# Substitutions in an antibody Fv against a Collinsella plasmid stabilization protein

The target is a plasmid stabilization protein from Collinsella, possibly a single domain of it. The site spans an N-terminal strand, two largely acidic helical stretches and the connecting loops.

Target sequence: MAYRVYFANSVLDFIDEHVTSERVFERIEAYRELLESYPYLGAAYDPEYAAAQPPIPCRRLPIPDTPFTMYYAVDDEAQAVNVFYLDFSAANPRYRFRYLD

Starting Fv: VH: EVQLVESGPGLVKPSETLSLTCTVSRFNYLPHTFTWIRQPPGKGLEWIGGIAYGKPNSYSSWAKSRVTISVDTSKNQFSLKLSSVTAADTAVYYCARGHPITRYRPDFFALWGQGTLVTVSS VL: DIQMTQSPSSLSASVGDRVTITCQSIKSISSNYLGWYQQKPGKAPKLLIYEASNLQSGVPSRFSGSGSGTDFTLTISSLQPEDFATYYCAGYDSSSGVVTFGQGTKVEIK

Backbone model:
Amino acid sequence: MAYRVYFANSVLDFIDEHVTSERVFERIEAYRELLESYPYLGAAYDPEYAAAQPPIPCRRLPIPDTPFTMYYAVDDEAQAVNVFYLDFSAANPRYRFRYLD
Amino acid sequence: EVQLVESGPGLVKPSETLSLTCTVSRFNYLPHTFTWIRQPPGKGLEWIGGIAYGKPNSYSSWAKSRVTISVDTSKNQFSLKLSSVTAADTAVYYCARGHPITRYRPDFFALWGQGTLVTVSS
Amino acid sequence: DIQMTQSPSSLSASVGDRVTITCQSIKSISSNYLGWYQQKPGKAPKLLIYEASNLQSGVPSRFSGSGSGTDFTLTISSLQPEDFATYYCAGYDSSSGVVTFGQGTKVEIK
Repeated sequence: MAYRVYFANSVLDFIDEHVTSERVFERIEAYRELLESYPYLGAAYDPEYAAAQPPIPCRRLPIPDTPFTMYYAVDDEAQAVNVFYLDFSAANPRYRFRYLD
Repeated sequence: EVQLVESGPGLVKPSETLSLTCTVSRFNYLPHTFTWIRQPPGKGLEWIGGIAYGKPNSYSSWAKSRVTISVDTSKNQFSLKLSSVTAADTAVYYCARGHPITRYRPDFFALWGQGTLVTVSS
Repeated sequence: DIQMTQSPSSLSASVGDRVTITCQSIKSISSNYLGWYQQKPGKAPKLLIYEASNLQSGVPSRFSGSGSGTDFTLTISSLQPEDFATYYCAGYDSSSGVVTFGQGTKVEIK
């Protein structure tokens, strides 16, 4: 059964600022579409990772062949996925989750 | 902060083509829709059409036969051409940035230019 | 194109009044596709409400939106002097990709 997968507005703003390659954008979109069928594709974010605490329990998904990682929450009751954060995979974890909706 | 600025001639003769350009300080139409909206003096807002990456341009039904919207990413611009103008096309023309409505959390038009008045007169 | 009809076309109100503006579409639309805008004379429109009920950043909490299907409402719980303006709804038709504005509702000082 397909989930509805949404990008938060702050993620769209991140894409606006940092994603100018059509290939990279199409890769991001392809992985958003995969989450419609495979919402647990990403790994559960370690809730004990003190350097970067997420605002909600979430999963992380590095996007192959791009420098970016998605962070998203799954709501099984609503059958929805909220991609609420996107960042460079190599970014300093100290600054993770510093921009949100 | 991203800014949009409309430019073009303020006066156009009947039967000619109205051409406008919107310059966007950071132009990226991959995640965003770019849109033209007009407002005749003393009247309401009228959506003309928009452009989004990977999709055909969308136009209002009245605009389809007369309007072309195009992009030039190398110049940070998108443009409007409206052919065969009449006095009814006199309006303030706005450009705006939206979000794609489909699979994203949609936002209609959160970011607007200041508008430019175009008068159609002999 | 979806026809969007606002009611009333104009109204007069006093500071502190509760104001209700309605928007009716000719066919059912998803609440995700309905927005509300405020416009003051000589200025570009400003987004107030997206997805029928969500406040845009920086919009005072006295503004609220509701509705679904064909009937949508913008409410100002306690009208302030800066709220005298024209208000527009806008709906998106996902089948055609067309956006349609309502004809507008002018809110004036009584």

H: and L: mark the antibody's heavy and light chains, each numbered sequentially, and unprefixed residues belong to the target. All structures and binding outcomes here are computed, not measured. Each candidate is compared with the template, the best design so far, which changes only where stated.

## 1. H:Y53N + H:H99W + H:R103Y

Predicted affinity decreases sharply, and the complex cannot be modelled reliably. In the template, H:Tyr53 of CDR-H2 lies against Glu22, Phe25 and Glu26, hydrogen bonding to the last. In CDR-H3, H:His99 rests on Leu12 and H:Arg103 grazes Arg32. Asparagine may be too short to replace the tyrosine, or tryptophan too bulky beside Leu12, but the effects cannot be separated.

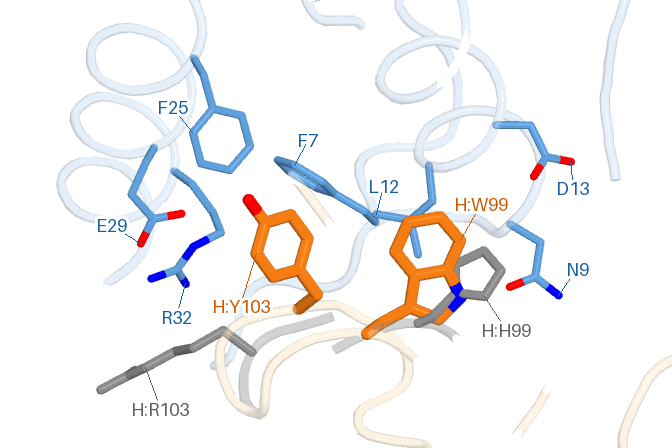
H:R103Y and H:H99W near Phe7, Leu12 and Arg32, with old side chains gray, new ones orange and target residues blue. Throughout, dashed lines are the polar contacts of just the one model drawn; the text counts only contacts that most of the models share.

## 2. H:Y53G + H:Y104L + H:R105K

This candidate comes out far behind in the prediction, with no dependable placement on the target. Glycine removes the ring that covers Phe25, leucine replaces the CDR-H3 aromatic against Phe7 and Leu12, and lysine keeps the charge but drops the flat guanidinium at the position touching Tyr6. Losing both rings is a plausible cause.

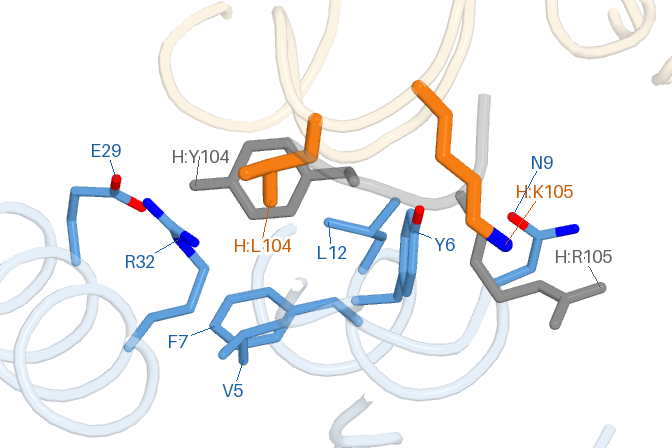
H:Y104L and H:R105K laid onto the template's pose, near Tyr6, Phe7 and Leu12.

## 3. H:P31D + H:R103L + H:Y104F

A large decrease in predicted affinity follows, and the binding mode is uncertain. H:Pro31 in CDR-H1 normally sits against Ile15 and Asp16, so aspartate would bring a negative charge beside a hydrophobic residue and another acid. That is a reasonable suspect, though the more hydrophobic replacements near Arg32 and Phe7 are not tested apart from it.

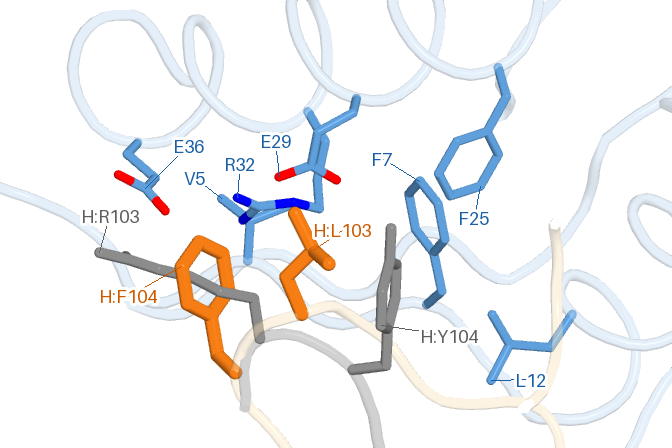
H:Y104F and H:R103L laid onto the template's pose, near Phe7, Leu12 and Arg32.

## 4. H:R26H

Predicted affinity is essentially unchanged. H:Arg26 in CDR-H1 forms a salt bridge with Asp16 and touches Glu17. Histidine instead leans on Asp16 and hydrogen bonds to its side chain and backbone, apparently an even exchange.

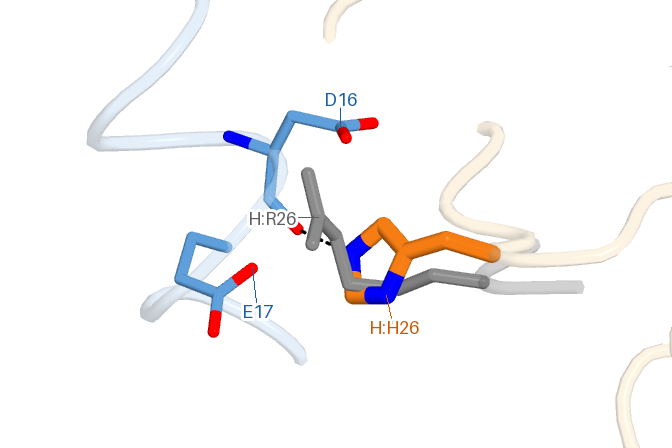
H:R26H beside Asp16 and Glu17.

## 5. H:R103M + L:N32P

The pair comes out ahead in the prediction and becomes the template. Where H:Arg103 only brushed the like-charged Arg32, methionine settles against Phe7, Leu12 and Arg32. A flexible, uncharged chain seems suited to this partly hydrophobic patch. In CDR-L1, L:Pro32 trades the asparagine's faint contact with Tyr6 for an equally faint one with Arg4. The contacts point toward methionine, but neither substitution is isolated.

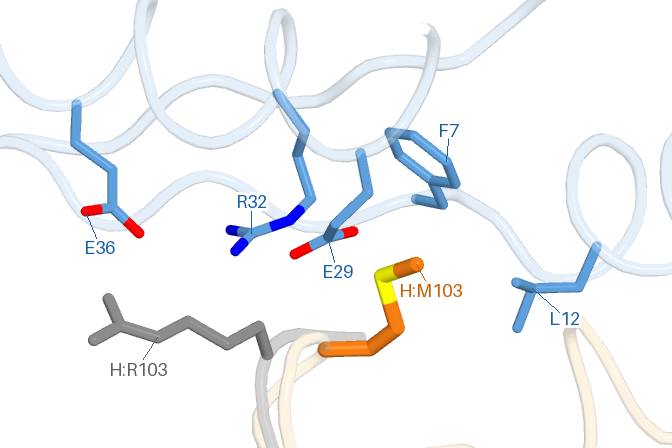
H:R103M among Phe7, Leu12 and Arg32.

## 6. H:N28H

Predicted affinity falls steeply, and no reliable complex emerges. H:Asn28 in CDR-H1 hydrogen bonds to the backbone of Ile15, Asp16 and Val19, where a helix gives way to a loop. Histidine can also donate hydrogen bonds, but its larger ring probably cannot reproduce the amide's geometry.

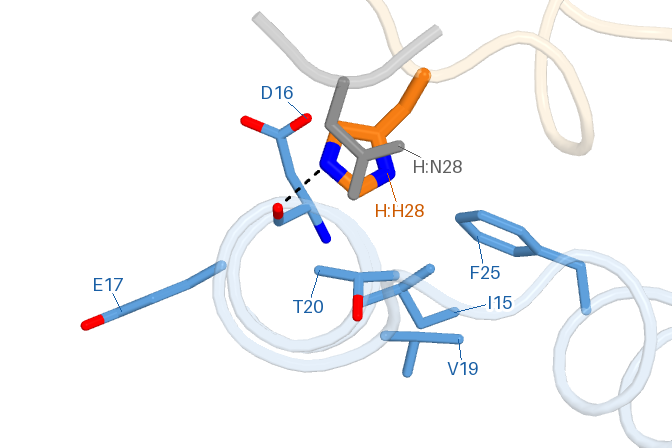
H:N28H near Ile15, Asp16 and Val19.

## 7. H:N28L

Leucine also lands far behind in the prediction, without a trustworthy pose. It resembles asparagine in shape, but its side chain cannot hydrogen bond to the target backbone. Together with the histidine result, this suggests that the position needs both small size and polarity.

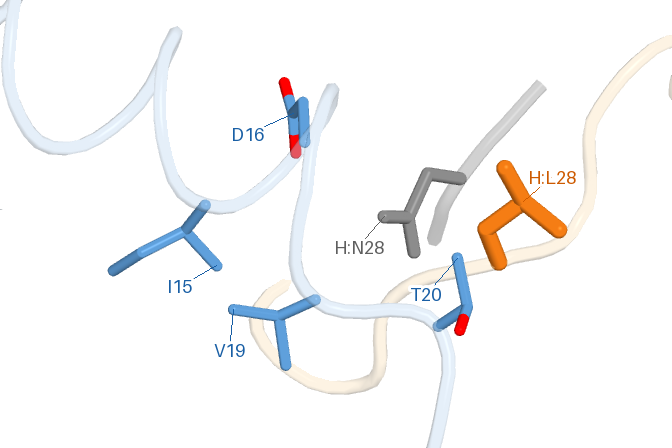
H:N28L facing Ile15, Asp16, Val19 and Thr20.

## 8. H:R26H

On the updated template, this substitution again leaves predicted affinity about level. This time histidine scarcely reaches Asp16, and H:His99 loses a hydrogen bond it makes to Asn9 in the template. Since little replaces the arginine's salt bridge, that bridge appears dispensable.

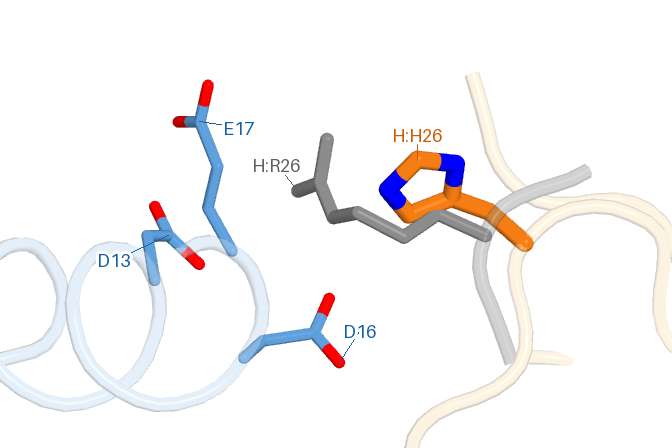
H:R26H near Asp13, Asp16 and Glu17.

## 9. H:I101V

The candidate draws roughly even in the prediction. Neither isoleucine nor valine at this CDR-H3 position keeps a steady contact with the target, so trimming one carbon plausibly goes unnoticed.

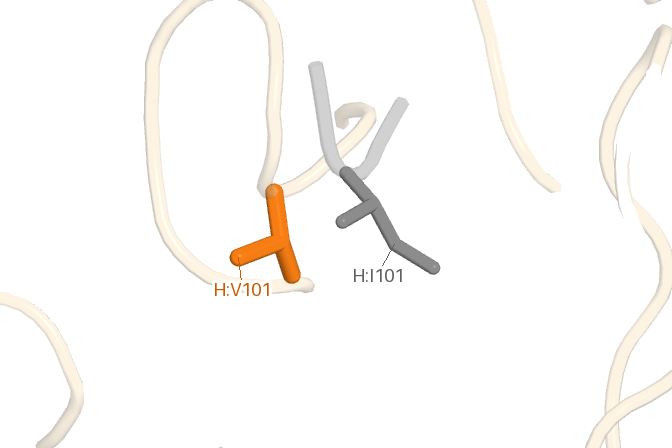
H:I101V, with no target residue close enough to be drawn.

## 10. H:L30I

Predicted affinity decreases greatly, and the model no longer places the Fv with confidence. H:Leu30 in CDR-H1 nestles against Thr20, Glu22 and Phe25. Isoleucine is just as large and similarly hydrophobic but branches closer to the backbone, which may spoil the fit or alter the loop. Shape appears to matter here.

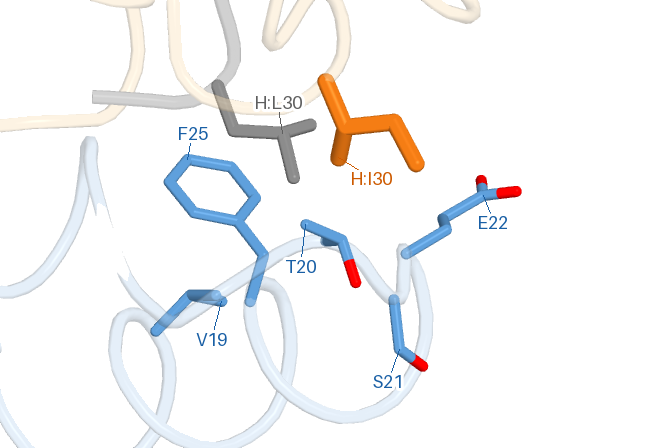
H:L30I beside Thr20, Glu22 and Phe25.

## 11. H:L30W + H:P31I + H:H99L

This combination trails the template by a wide margin in the prediction. Tryptophan keeps the leucine's partners and adds Ser21. H:Ile31 retains Ile15 but loses Asp16, while H:Leu99 gives up both Asn9 and Leu12.

Nearby, H:Arg26 leaves Glu17, and H:Asn28 loses its bond to the Ile15 backbone and its packing against Asp16. New hydrogen bonds (H:Asn28 to Asp16, H:Tyr104 to the Val5 backbone) and a contact between H:Thr102 and Leu12 do not compensate. A disturbed CDR-H1 fit could contribute, as could the loss of the histidine.

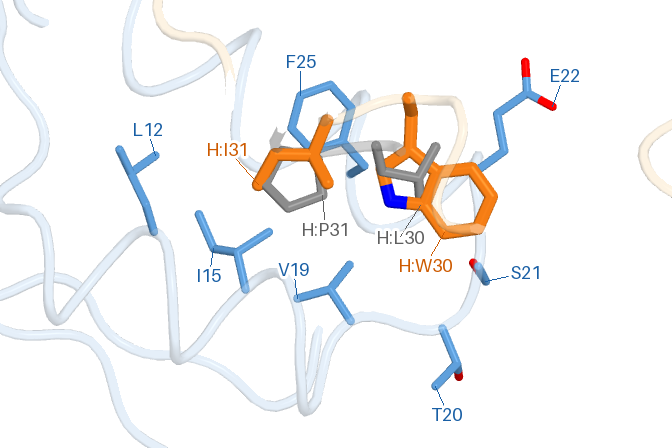
H:L30W and H:P31I near Ile15, Thr20, Ser21, Glu22 and Phe25.

## 12. H:L30W + H:Y53G

Predicted affinity drops heavily, with no credible pose. The original leucine and tyrosine share Glu22 and Phe25 as partners. Enlarging one side chain while removing the other probably fails to preserve their joint fit against this helix.

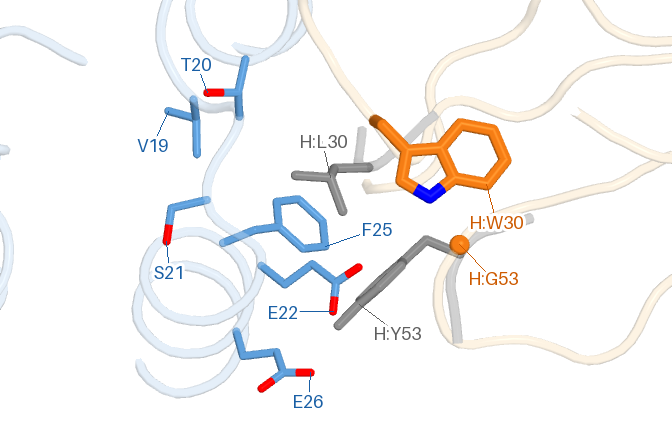
H:L30W and H:Y53G laid onto the template's pose, near Glu22, Phe25 and Glu26.

## 13. H:R26H + H:P100R + H:A110G

Predicted affinity increases greatly, and this candidate becomes the template. H:His26 replaces the salt bridge with hydrogen bonds to Asp16. H:Arg100 reaches Phe25, whereas proline had no lasting target contact. Position H:110 stays off the target as either alanine or glycine.

Elsewhere in CDR-H3, H:Met103 gains a backbone-to-backbone hydrogen bond with Phe7, and H:Tyr104 recovers contacts with Phe7 and Leu12 that had lapsed in the previous template. Hydrogen bonds from H:His32 to Asp16 and from H:His99 to Asn9 disappear.

Because H:R26H alone is neutral, the gain probably involves the CDR-H3 substitutions. Removing a proline and adding a glycine may let the loop seat better, though their shares are unknown.

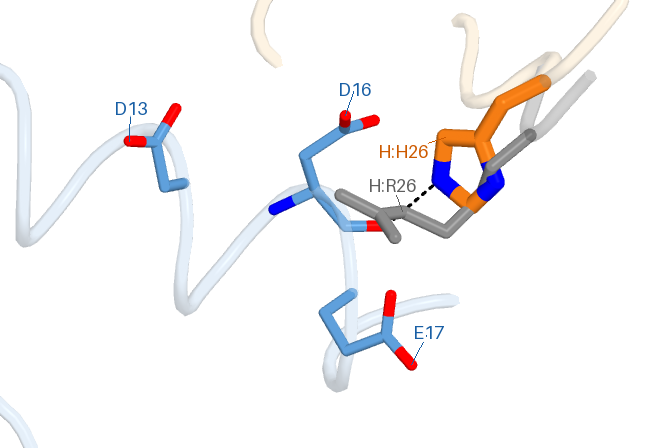
H:R26H near Asp13, Asp16 and Glu17.

## 14. H:G54K + H:M103R + H:R105E

The prediction puts this candidate far behind, although each new side chain forms a salt bridge. H:Lys54 in CDR-H2 reaches Glu26, where glycine made no steady contact. H:Arg103 pairs with Glu33 and Glu36. H:Glu105 pairs with Arg4, relieving a like-charge encounter but giving up Tyr6.

Meanwhile, position H:103 loses its packing against Phe7 and Phe25 and its backbone bond to Phe7. H:Tyr104 leaves Phe7 and Leu12, and H:His32 leaves Leu12. Charge pairs, which compete with water, seem a poor trade for this hydrophobic packing.

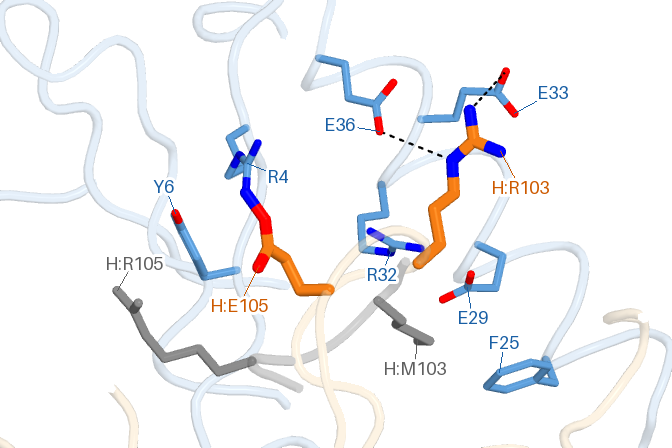
H:M103R and H:R105E near Arg4, Tyr6, Arg32, Glu33 and Glu36.

## 15. H:P31R + H:M103D

A steep decrease in predicted affinity comes with an unresolved binding mode. Arginine might complement Asp16, and aspartate Arg32. However, the first replaces a compact, rigid proline against Ile15, and the second puts a short, charged group where methionine meets Phe7 and Phe25. Either mismatch could be responsible.

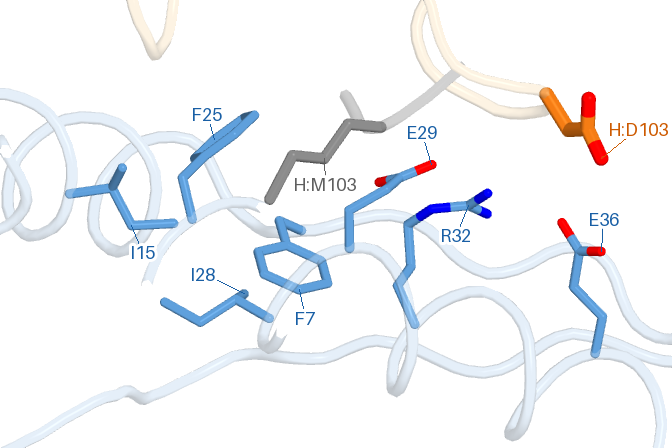
H:M103D laid onto the template's pose, near Phe7, Phe25, Glu29 and Arg32.

## 16. H:Y104F

Phenylalanine comes out ahead in the prediction and is carried forward. The ring keeps Phe7 and Leu12 and now also contacts Ile15. The tyrosine hydroxyl has no hydrogen bond to the target in the template, so removing it probably suits these nonpolar surroundings. The same substitution appears in candidate 3, where its companions or the earlier template may have masked any benefit.

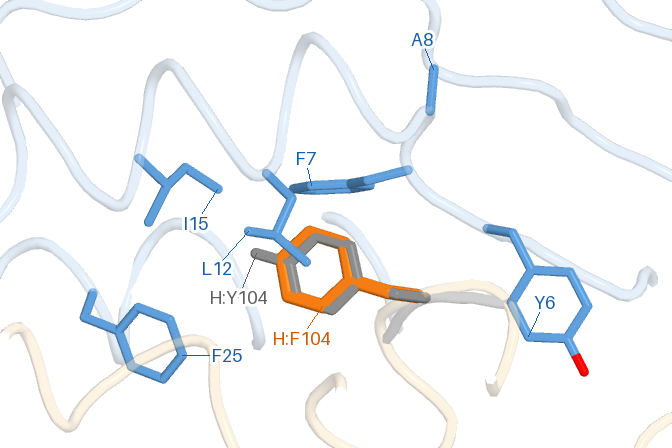
H:Y104F among Phe7, Leu12 and Ile15.

## The final design

Candidate 16 is the best overall, far ahead of the start in predicted affinity and with a confidently modelled interface. It carries H:R26H + H:P100R + H:R103M + H:Y104F + H:A110G + L:N32P.

Final Fv: VH: EVQLVESGPGLVKPSETLSLTCTVSHFNYLPHTFTWIRQPPGKGLEWIGGIAYGKPNSYSSWAKSRVTISVDTSKNQFSLKLSSVTAADTAVYYCARGHRITMFRPDFFGLWGQGTLVTVSS VL: DIQMTQSPSSLSASVGDRVTITCQSIKSISSPYLGWYQQKPGKAPKLLIYEASNLQSGVPSRFSGSGSGTDFTLTISSLQPEDFATYYCAGYDSSSGVVTFGQGTKVEIK

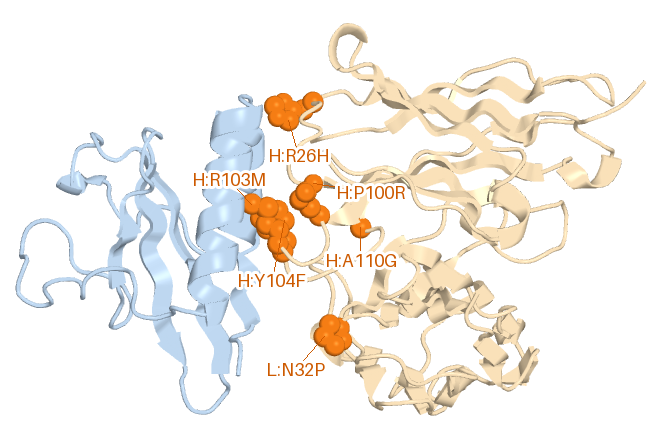
The final complex, with the target pale blue, the binder pale orange and side chains that differ from the start as orange spheres.

## What this target wants from a binder

The predictions favor a heavy-chain interface that covers Phe7, Leu12, Ile15 and Phe25. In CDR-H3, they favor a nonpolar ring at H:104 and a flexible hydrophobic chain at H:103, whose backbone bonds to Phe7. Arginine at H:100, against Phe25, belongs to the largest predicted gain, together with glycine at H:110.

In CDR-H1, the clearest preferences are asparagine at H:28, for its bonds to the target backbone, and leucine at H:30, where even isoleucine is disfavored. H:Pro31, H:Tyr53, H:His99 and H:Arg105 look worth keeping, although they are only ever replaced in combinations. H:26 accepts arginine or histidine, and H:101 isoleucine or valine.

The predictions argue against reshaping the close CDR-H1 fit, stripping the ring from H:53, or adding salt bridges at the expense of hydrophobic packing.